Student: This site on the Petrotogaceae UPF0102 protein Marpi_0078 mixes a hydrophobic patch and exposed strand backbone with acidic and basic side chains. How can one nanobody satisfy them all?

The target is: MNNKGKIYEDIAVKFLKKKGFKILKRNFTTRIGEIDIIAKDGNTLVFVEVKGGKDYYGNPAYRVNISKINKIIRVANIYINKFKPNFEETRIDVIGINDKFEISYFPDQRLI

The starting nanobody is: QVQLVESGGGMVQPGGSLRLSCAASGFTLSDSRTSWVRRAPGKGPEWVSDIRRDGNRKYYADSVKGRFTISRDNAKNTLYLQMNSLKPEDTALYYCVKRGRYIFDGDDSWGQGTQVTVSS

The two are predicted to dock like this:
Amino acid sequence: MNNKGKIYEDIAVKFLKKKGFKILKRNFTTRIGEIDIIAKDGNTLVFVEVKGGKDYYGNPAYRVNISKINKIIRVANIYINKFKPNFEETRIDVIGINDKFEISYFPDQRLI
Amino acid sequence: QVQLVESGGGMVQPGGSLRLSCAASGFTLSDSRTSWVRRAPGKGPEWVSDIRRDGNRKYYADSVKGRFTISRDNAKNTLYLQMNSLKPEDTALYYCVKRGRYIFDGDDSWGQGTQVTVSS
């Protein structure tokens, strides 16, 4: 990971910690993909995608494309099978960070 | 047993309005994210609108923004979709969907749908 991506990820982690999330794993990487942040929000296991810099515009109706959601789901299943964490729910969240380091938070992304 | 029963569909002329209802039982609407999804003839499902657990965060597809309003009555455990300025392309079977606790697609519950037909 380059230094610019790490900066955005550090900002996202601070934001999540301020919201009371526990960070479980960063940069969980498999042969089929990766998840930027894995966290717990109470009994919810949260898989977080961080979009920073020129890859992001602050669209309040933002929805992650179907291909990325499917990849996150597959990698999330690998994480769950490997670490067997406790949870009652799962969720995919997106954190967008623009060039001014301003955060947009898009919780609970779904395929349709 | 989770059940979702849609009603309020019908025939209406272009420019008209309809209000769809979804009576939920077997769960509390405010504990789940719920959505409206529509299926036009010969097409796959198209997401229309979401309302989150808090009832304040509401999202709309670009094709319906400014015309449709999602809302919820927690006391009646009922979800609504107010549809204004209806167009022929809004013709579809409209479903109420309870989103499951997991990110997997098999965890959602769907109603039977209510038909909306917009024509001259």

Tutor: Initially, its CDR3 covers the patch and hydrogen-bonds to the strand, while salt bridges form nearby. All structures and binding outcomes here are computed, not measured. Numbering is sequential along each chain, and the best design so far is our reference.

Student: Binder R52 in CDR2 grazes target P107 and D108, while F104 in CDR3 rests against target helix residues I73 and N77. How should R52W+F104W rank?

Tutor: Above the reference in predicted binding, so both swaps stay. W52 lies against target R91, P107 and D108, and W104 reaches target I80, F87 and T90. Binder Y102 gains a hydrogen bond to the target's E88 backbone. The large rings may bury more surface, though this design cannot separate their contributions.

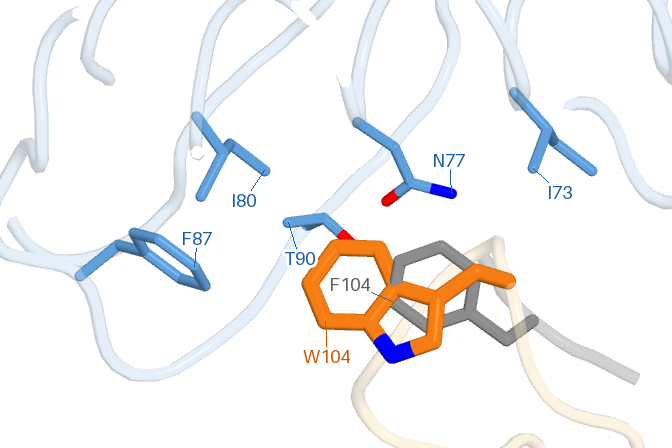
F104W beside target I73, N77, I80, F87 and T90, with the old side chain gray, the new orange and target residues blue. Only one of the repeated predictions is pictured each time, with dashes for its possible hydrogen bonds; the text counts only contacts that most of the models share.

Student: Binder S32 in CDR1 has no stable partner, W52 has those new contacts, and R99 in CDR3 touches target R110 and hydrogen-bonds to the I112 backbone. Does S32A+W52S+R99P strengthen binding?

Tutor: Yes, stronger binding is predicted, and this becomes the reference. Neither A32 nor S52 holds a contact, while P99 meets target L111. The pose shifts, bringing binder W47, R53 and Y59 to target P107, E88 and K19, respectively, and separating binder R33 from the similarly charged target R110. That reseating may outweigh losing the ring.

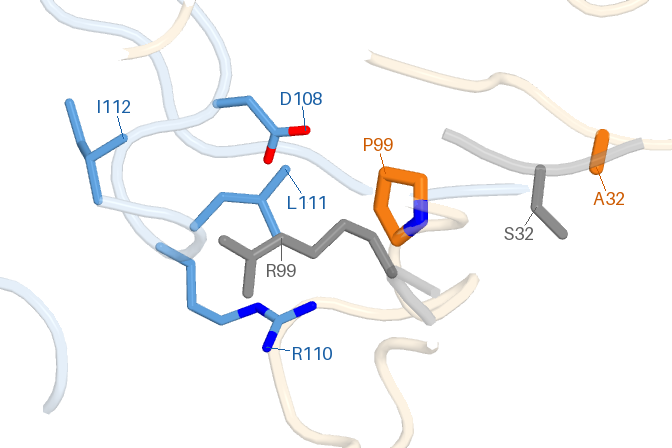
R99P and S32A with target D108, R110, L111 and I112.

Student: Binder N56 in CDR2 makes no lasting contact. What does N56D do to affinity?

Tutor: It leaves predicted affinity about the same, so N56 stays. The aspartate finds no partner either, and contacts gained elsewhere bring no evident benefit.

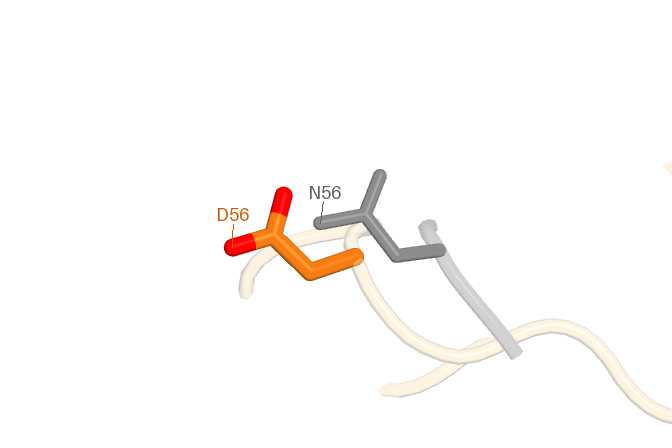
N56D, with no target residue close enough to draw.

Student: Binder R33 in CDR1 forms salt bridges with target E89 and D108 and lies against R91. W104 touches target I80, F87 and T90. Might R33Y+W104L bind more poorly?

Tutor: Yes, far poorer binding is expected, and no reliable pose emerges. Tyrosine lacks the charge and leucine offers less surface, so either could be responsible.

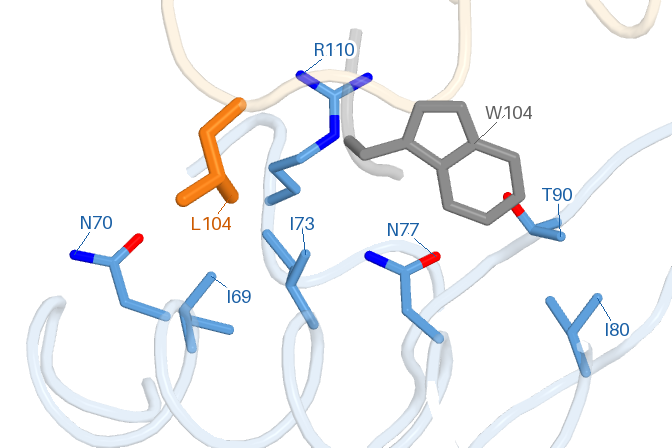
W104L laid onto the earlier pose, near target I73, N77, I80 and T90.

Student: In CDR2, R57 pairs with target D41, while Y59 hydrogen-bonds to it and touches target K19 and Y105. The binder's own D108, in CDR3, pairs with target R110 and touches L111. Where does R57T+Y59W+D108L rank?

Tutor: Far below the reference in the predictions. The pose moves: T57 has no steady partner, W59 meets target A61, and L108 only brushes target I112. Losing those salt bridges and the hydrogen bond probably hurts, but no single swap can be blamed.

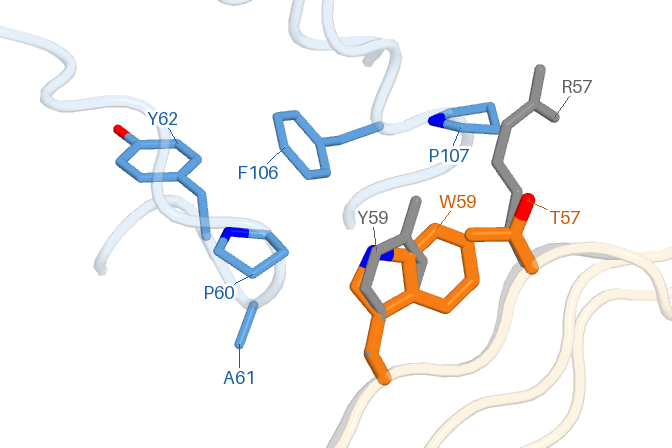
Y59W and R57T near target P60, A61, Y62, F106 and P107, with the old binder laid onto the new pose.

Student: Binder D105 in CDR3 has no persistent contact. Does D105Y bring stronger binding?

Tutor: No, predicted binding weakens greatly. The tyrosine also lacks a partner, yet the pose shifts and binder R33 loses its bridge to target E89. Local contacts do not explain this; perhaps aspartate supports the loop's shape.

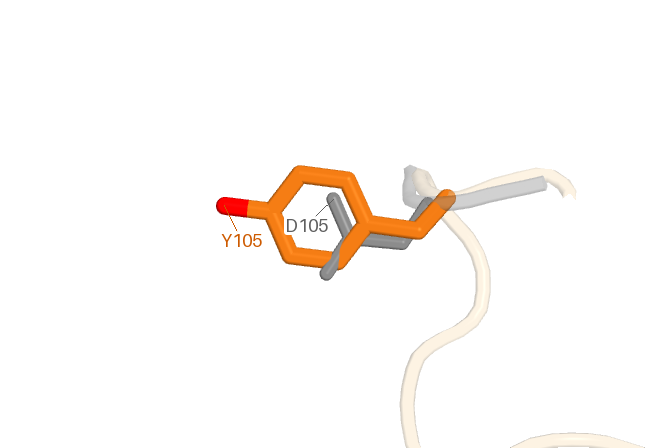
D105Y, with no target residue within drawing range.

Student: Binder W104 still sits against target I80, F87 and T90. What does W104F alone do to affinity?

Tutor: It reduces predicted affinity. Phenylalanine touches target I73, N77 and I80 but misses F87 and T90. This isolates a benefit of tryptophan, whose larger ring apparently spans the gap from helix to strand.

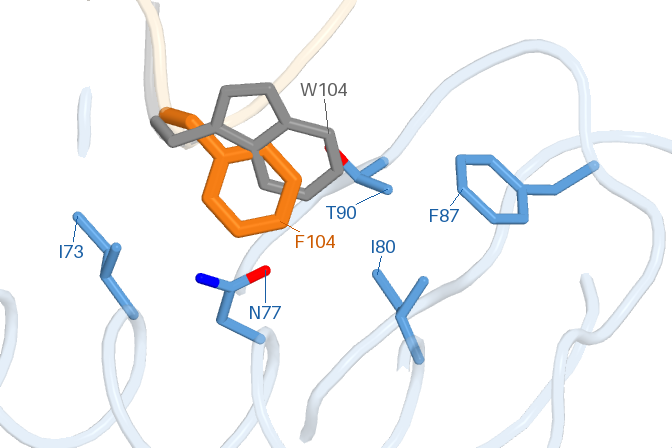
W104F among target I73, N77, I80, F87 and T90.

Student: Binder I103 in CDR3 nestles among target F47, I73, T90, R91 and I92, and its backbone hydrogen-bonds to T90. Might I103P bind more poorly?

Tutor: Yes, much poorer binding is expected, with no dependable pose. Proline lacks an amide hydrogen and constrains the backbone, so it could disrupt both hydrogen bonding and hydrophobic fit.

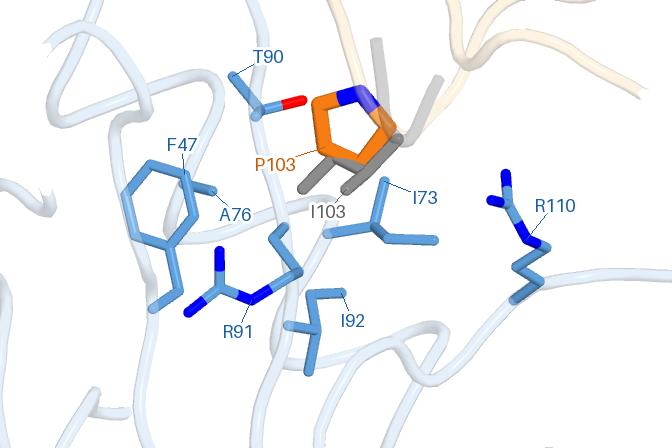
I103P with target F47, I73, T90, R91 and I92.

Student: Binder R101 in CDR3 lies along target E88 and E89 and pairs backbones with T90, while I103 and W104 cover the patch. How should R101K+I103F+W104F rank?

Tutor: Far below the reference in predicted binding, and its placement is too uncertain to read contacts. Lysine keeps the charge but loses arginine's flat guanidinium group, which may compound the changes in packing.

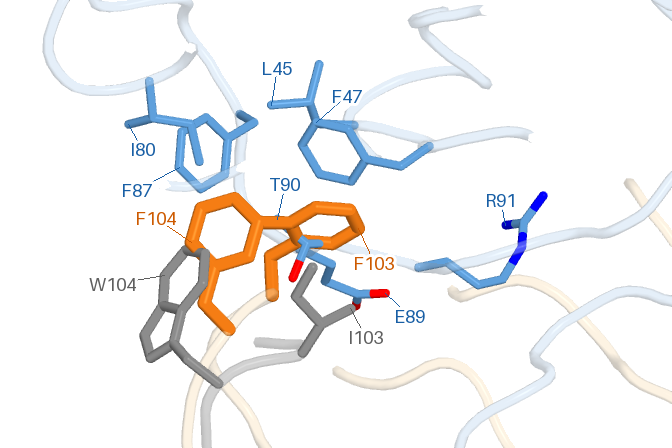
I103F and W104F laid onto the earlier pose, near target F47, I80, F87 and T90.

Student: Binder R33 bridges target E89 and D108. Does R33H strengthen binding?

Tutor: No, computed binding weakens sharply, leaving no convincing pose. Histidine is shorter and mostly neutral, so it probably cannot link the two carboxylates. Here the loss belongs to one swap.

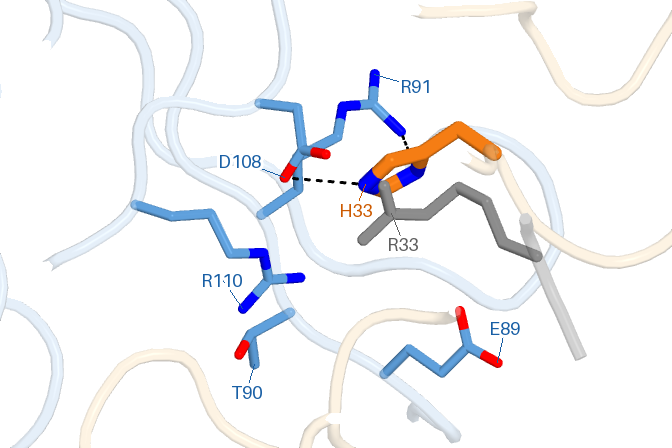
R33H with target E89, T90, R91, D108 and R110.

Student: Binder S35 in CDR1 only skims target D108 and L111. What does S35K do to affinity?

Tutor: Predicted affinity hardly changes, so S35 stays. Lysine forms a salt bridge with target D108 and hydrogen-bonds to its backbone, but binder V97, P99 and D108 all lose contact with target L111. The gain and loss may cancel.

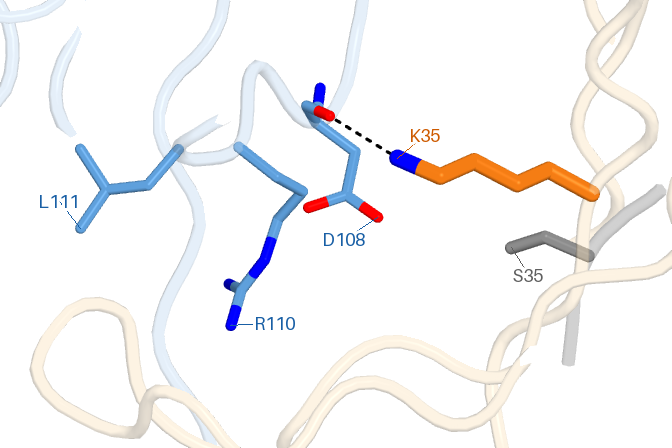
S35K beside target D108, R110 and L111.

Student: Binder R33 pairs with target E89 and D108, R57 pairs with target D41, and W104 covers target I80, F87 and T90. Might R33Y+R57N+W104N bind more poorly?

Tutor: Yes, far poorer binding is expected, without a trustworthy pose. Removing two positive charges and a large ring plausibly weakens several anchors together.

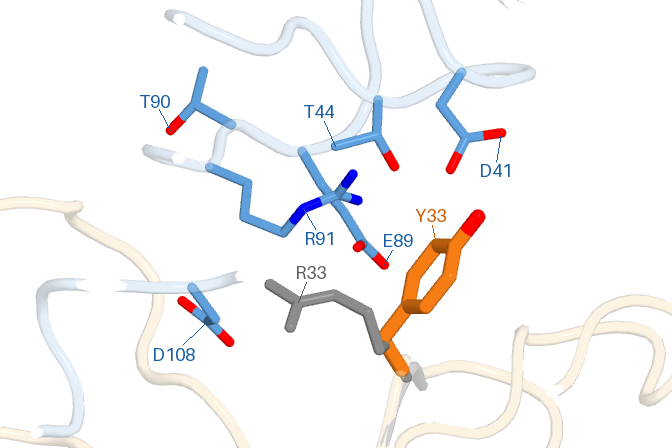
R33Y laid onto the earlier pose, near target D41, E89, R91 and D108.

Student: Binder I103 sits by target F47, I73 and I92, and W104 by target I80, F87 and T90. Where does I103F+W104F rank?

Tutor: Below the reference in the predictions. F103 adds target A76 and R110 but loses the hydrogen bond to T90, while F104 touches only target N77. W104F alone also loses, so the effect of I103F is unclear. The steeper fall with R101K included suggests that arginine matters, at least in this combination.

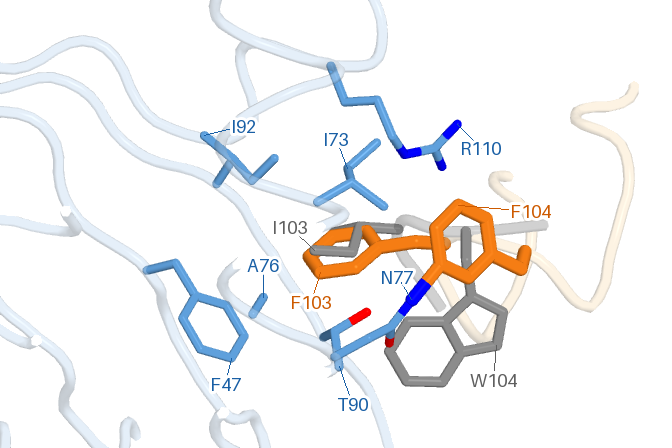
I103F and W104F with target F47, I73, A76, N77, T90, I92 and R110.

Student: Binder K58 in CDR2 has no regular target partner. Does K58I bring stronger binding?

Tutor: Yes, stronger binding is predicted, making this the reference. I58 has no steady contact either, though binder R53 now rests against target E89. The contacts explain little; isoleucine might stabilize the local strand and help position its neighbours.

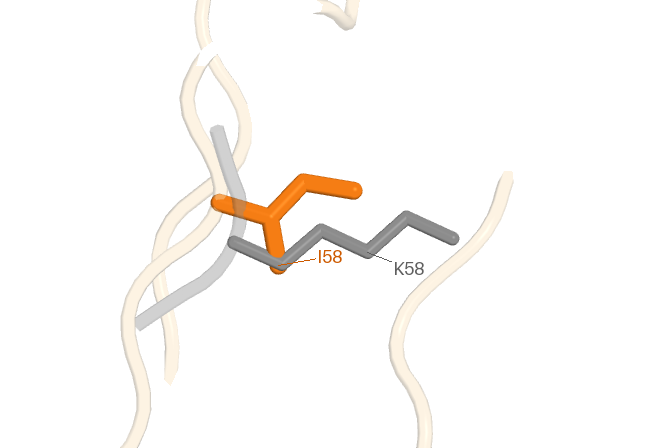
K58I, with no target residue near enough to show.

Student: Binder G106 in CDR3 lightly touches target R110. What does G106A do to affinity?

Tutor: Modelled affinity stays level, so G106 remains. Alanine likewise only grazes target R110, so its methyl seems to add little, even though binder V37 gains contact with target I112.

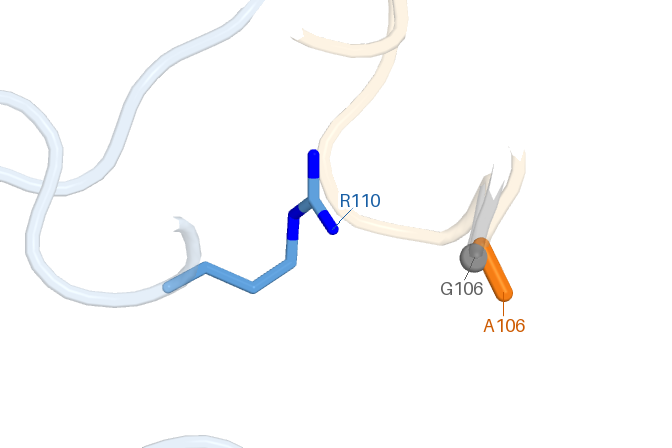
G106A beside target R110.

Student: Binder R33 still bridges target E89 and D108, and R101 contacts target E88, E89 and T90. Might R33H+R101G bind more poorly?

Tutor: Yes, much poorer binding is expected, with no credible pose. R33H is already damaging alone; glycine may also cost packing and loosen CDR3, but its share is unknown.

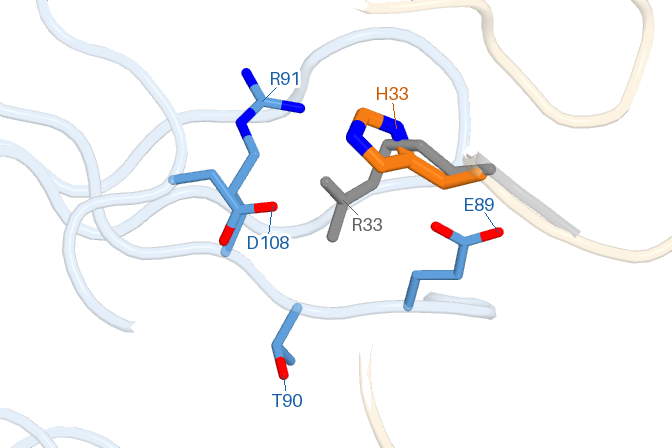
R33H laid onto the earlier pose, with target E89, T90, R91 and D108.

Student: Which design is best overall?

Tutor: The one carrying S32A+R52S+K58I+R99P+F104W. It is predicted to bind far better than the start, with moderate confidence in its interface.

Its sequence is: QVQLVESGGGMVQPGGSLRLSCAASGFTLSDARTSWVRRAPGKGPEWVSDISRDGNRIYYADSVKGRFTISRDNAKNTLYLQMNSLKPEDTALYYCVKPGRYIWDGDDSWGQGTQVTVSS

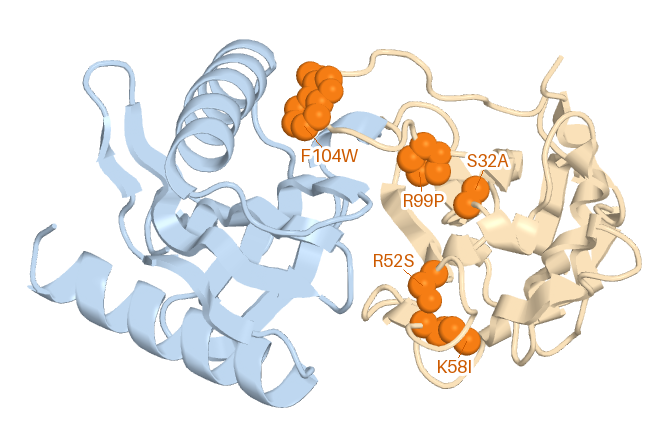
The final complex, with the target pale blue, the binder pale orange and side chains that differ from the start as orange spheres.

Student: What does this target want from a binder?

Tutor: The predictions favor a CDR3 that hydrogen-bonds to target T90 through the backbones of R101 and I103, sets a hydrophobic side chain at 103 against target F47, I73 and I92, and reaches target I80 and F87 with tryptophan at 104. They also favor a long, positive arginine at binder 33, between target E89 and D108.

Around that core, the favored design pairs binder R53 with target E88 and E89, binder R57 and Y59 with target D41, and binder D108 with target R110, although none is examined alone. Binder I58 and D105 are preferred over lysine and tyrosine, respectively, perhaps for structural reasons. The predictions argue against proline at binder 103, a smaller side chain at 104, losing the charge at 33, or stripping several outer polar contacts at once.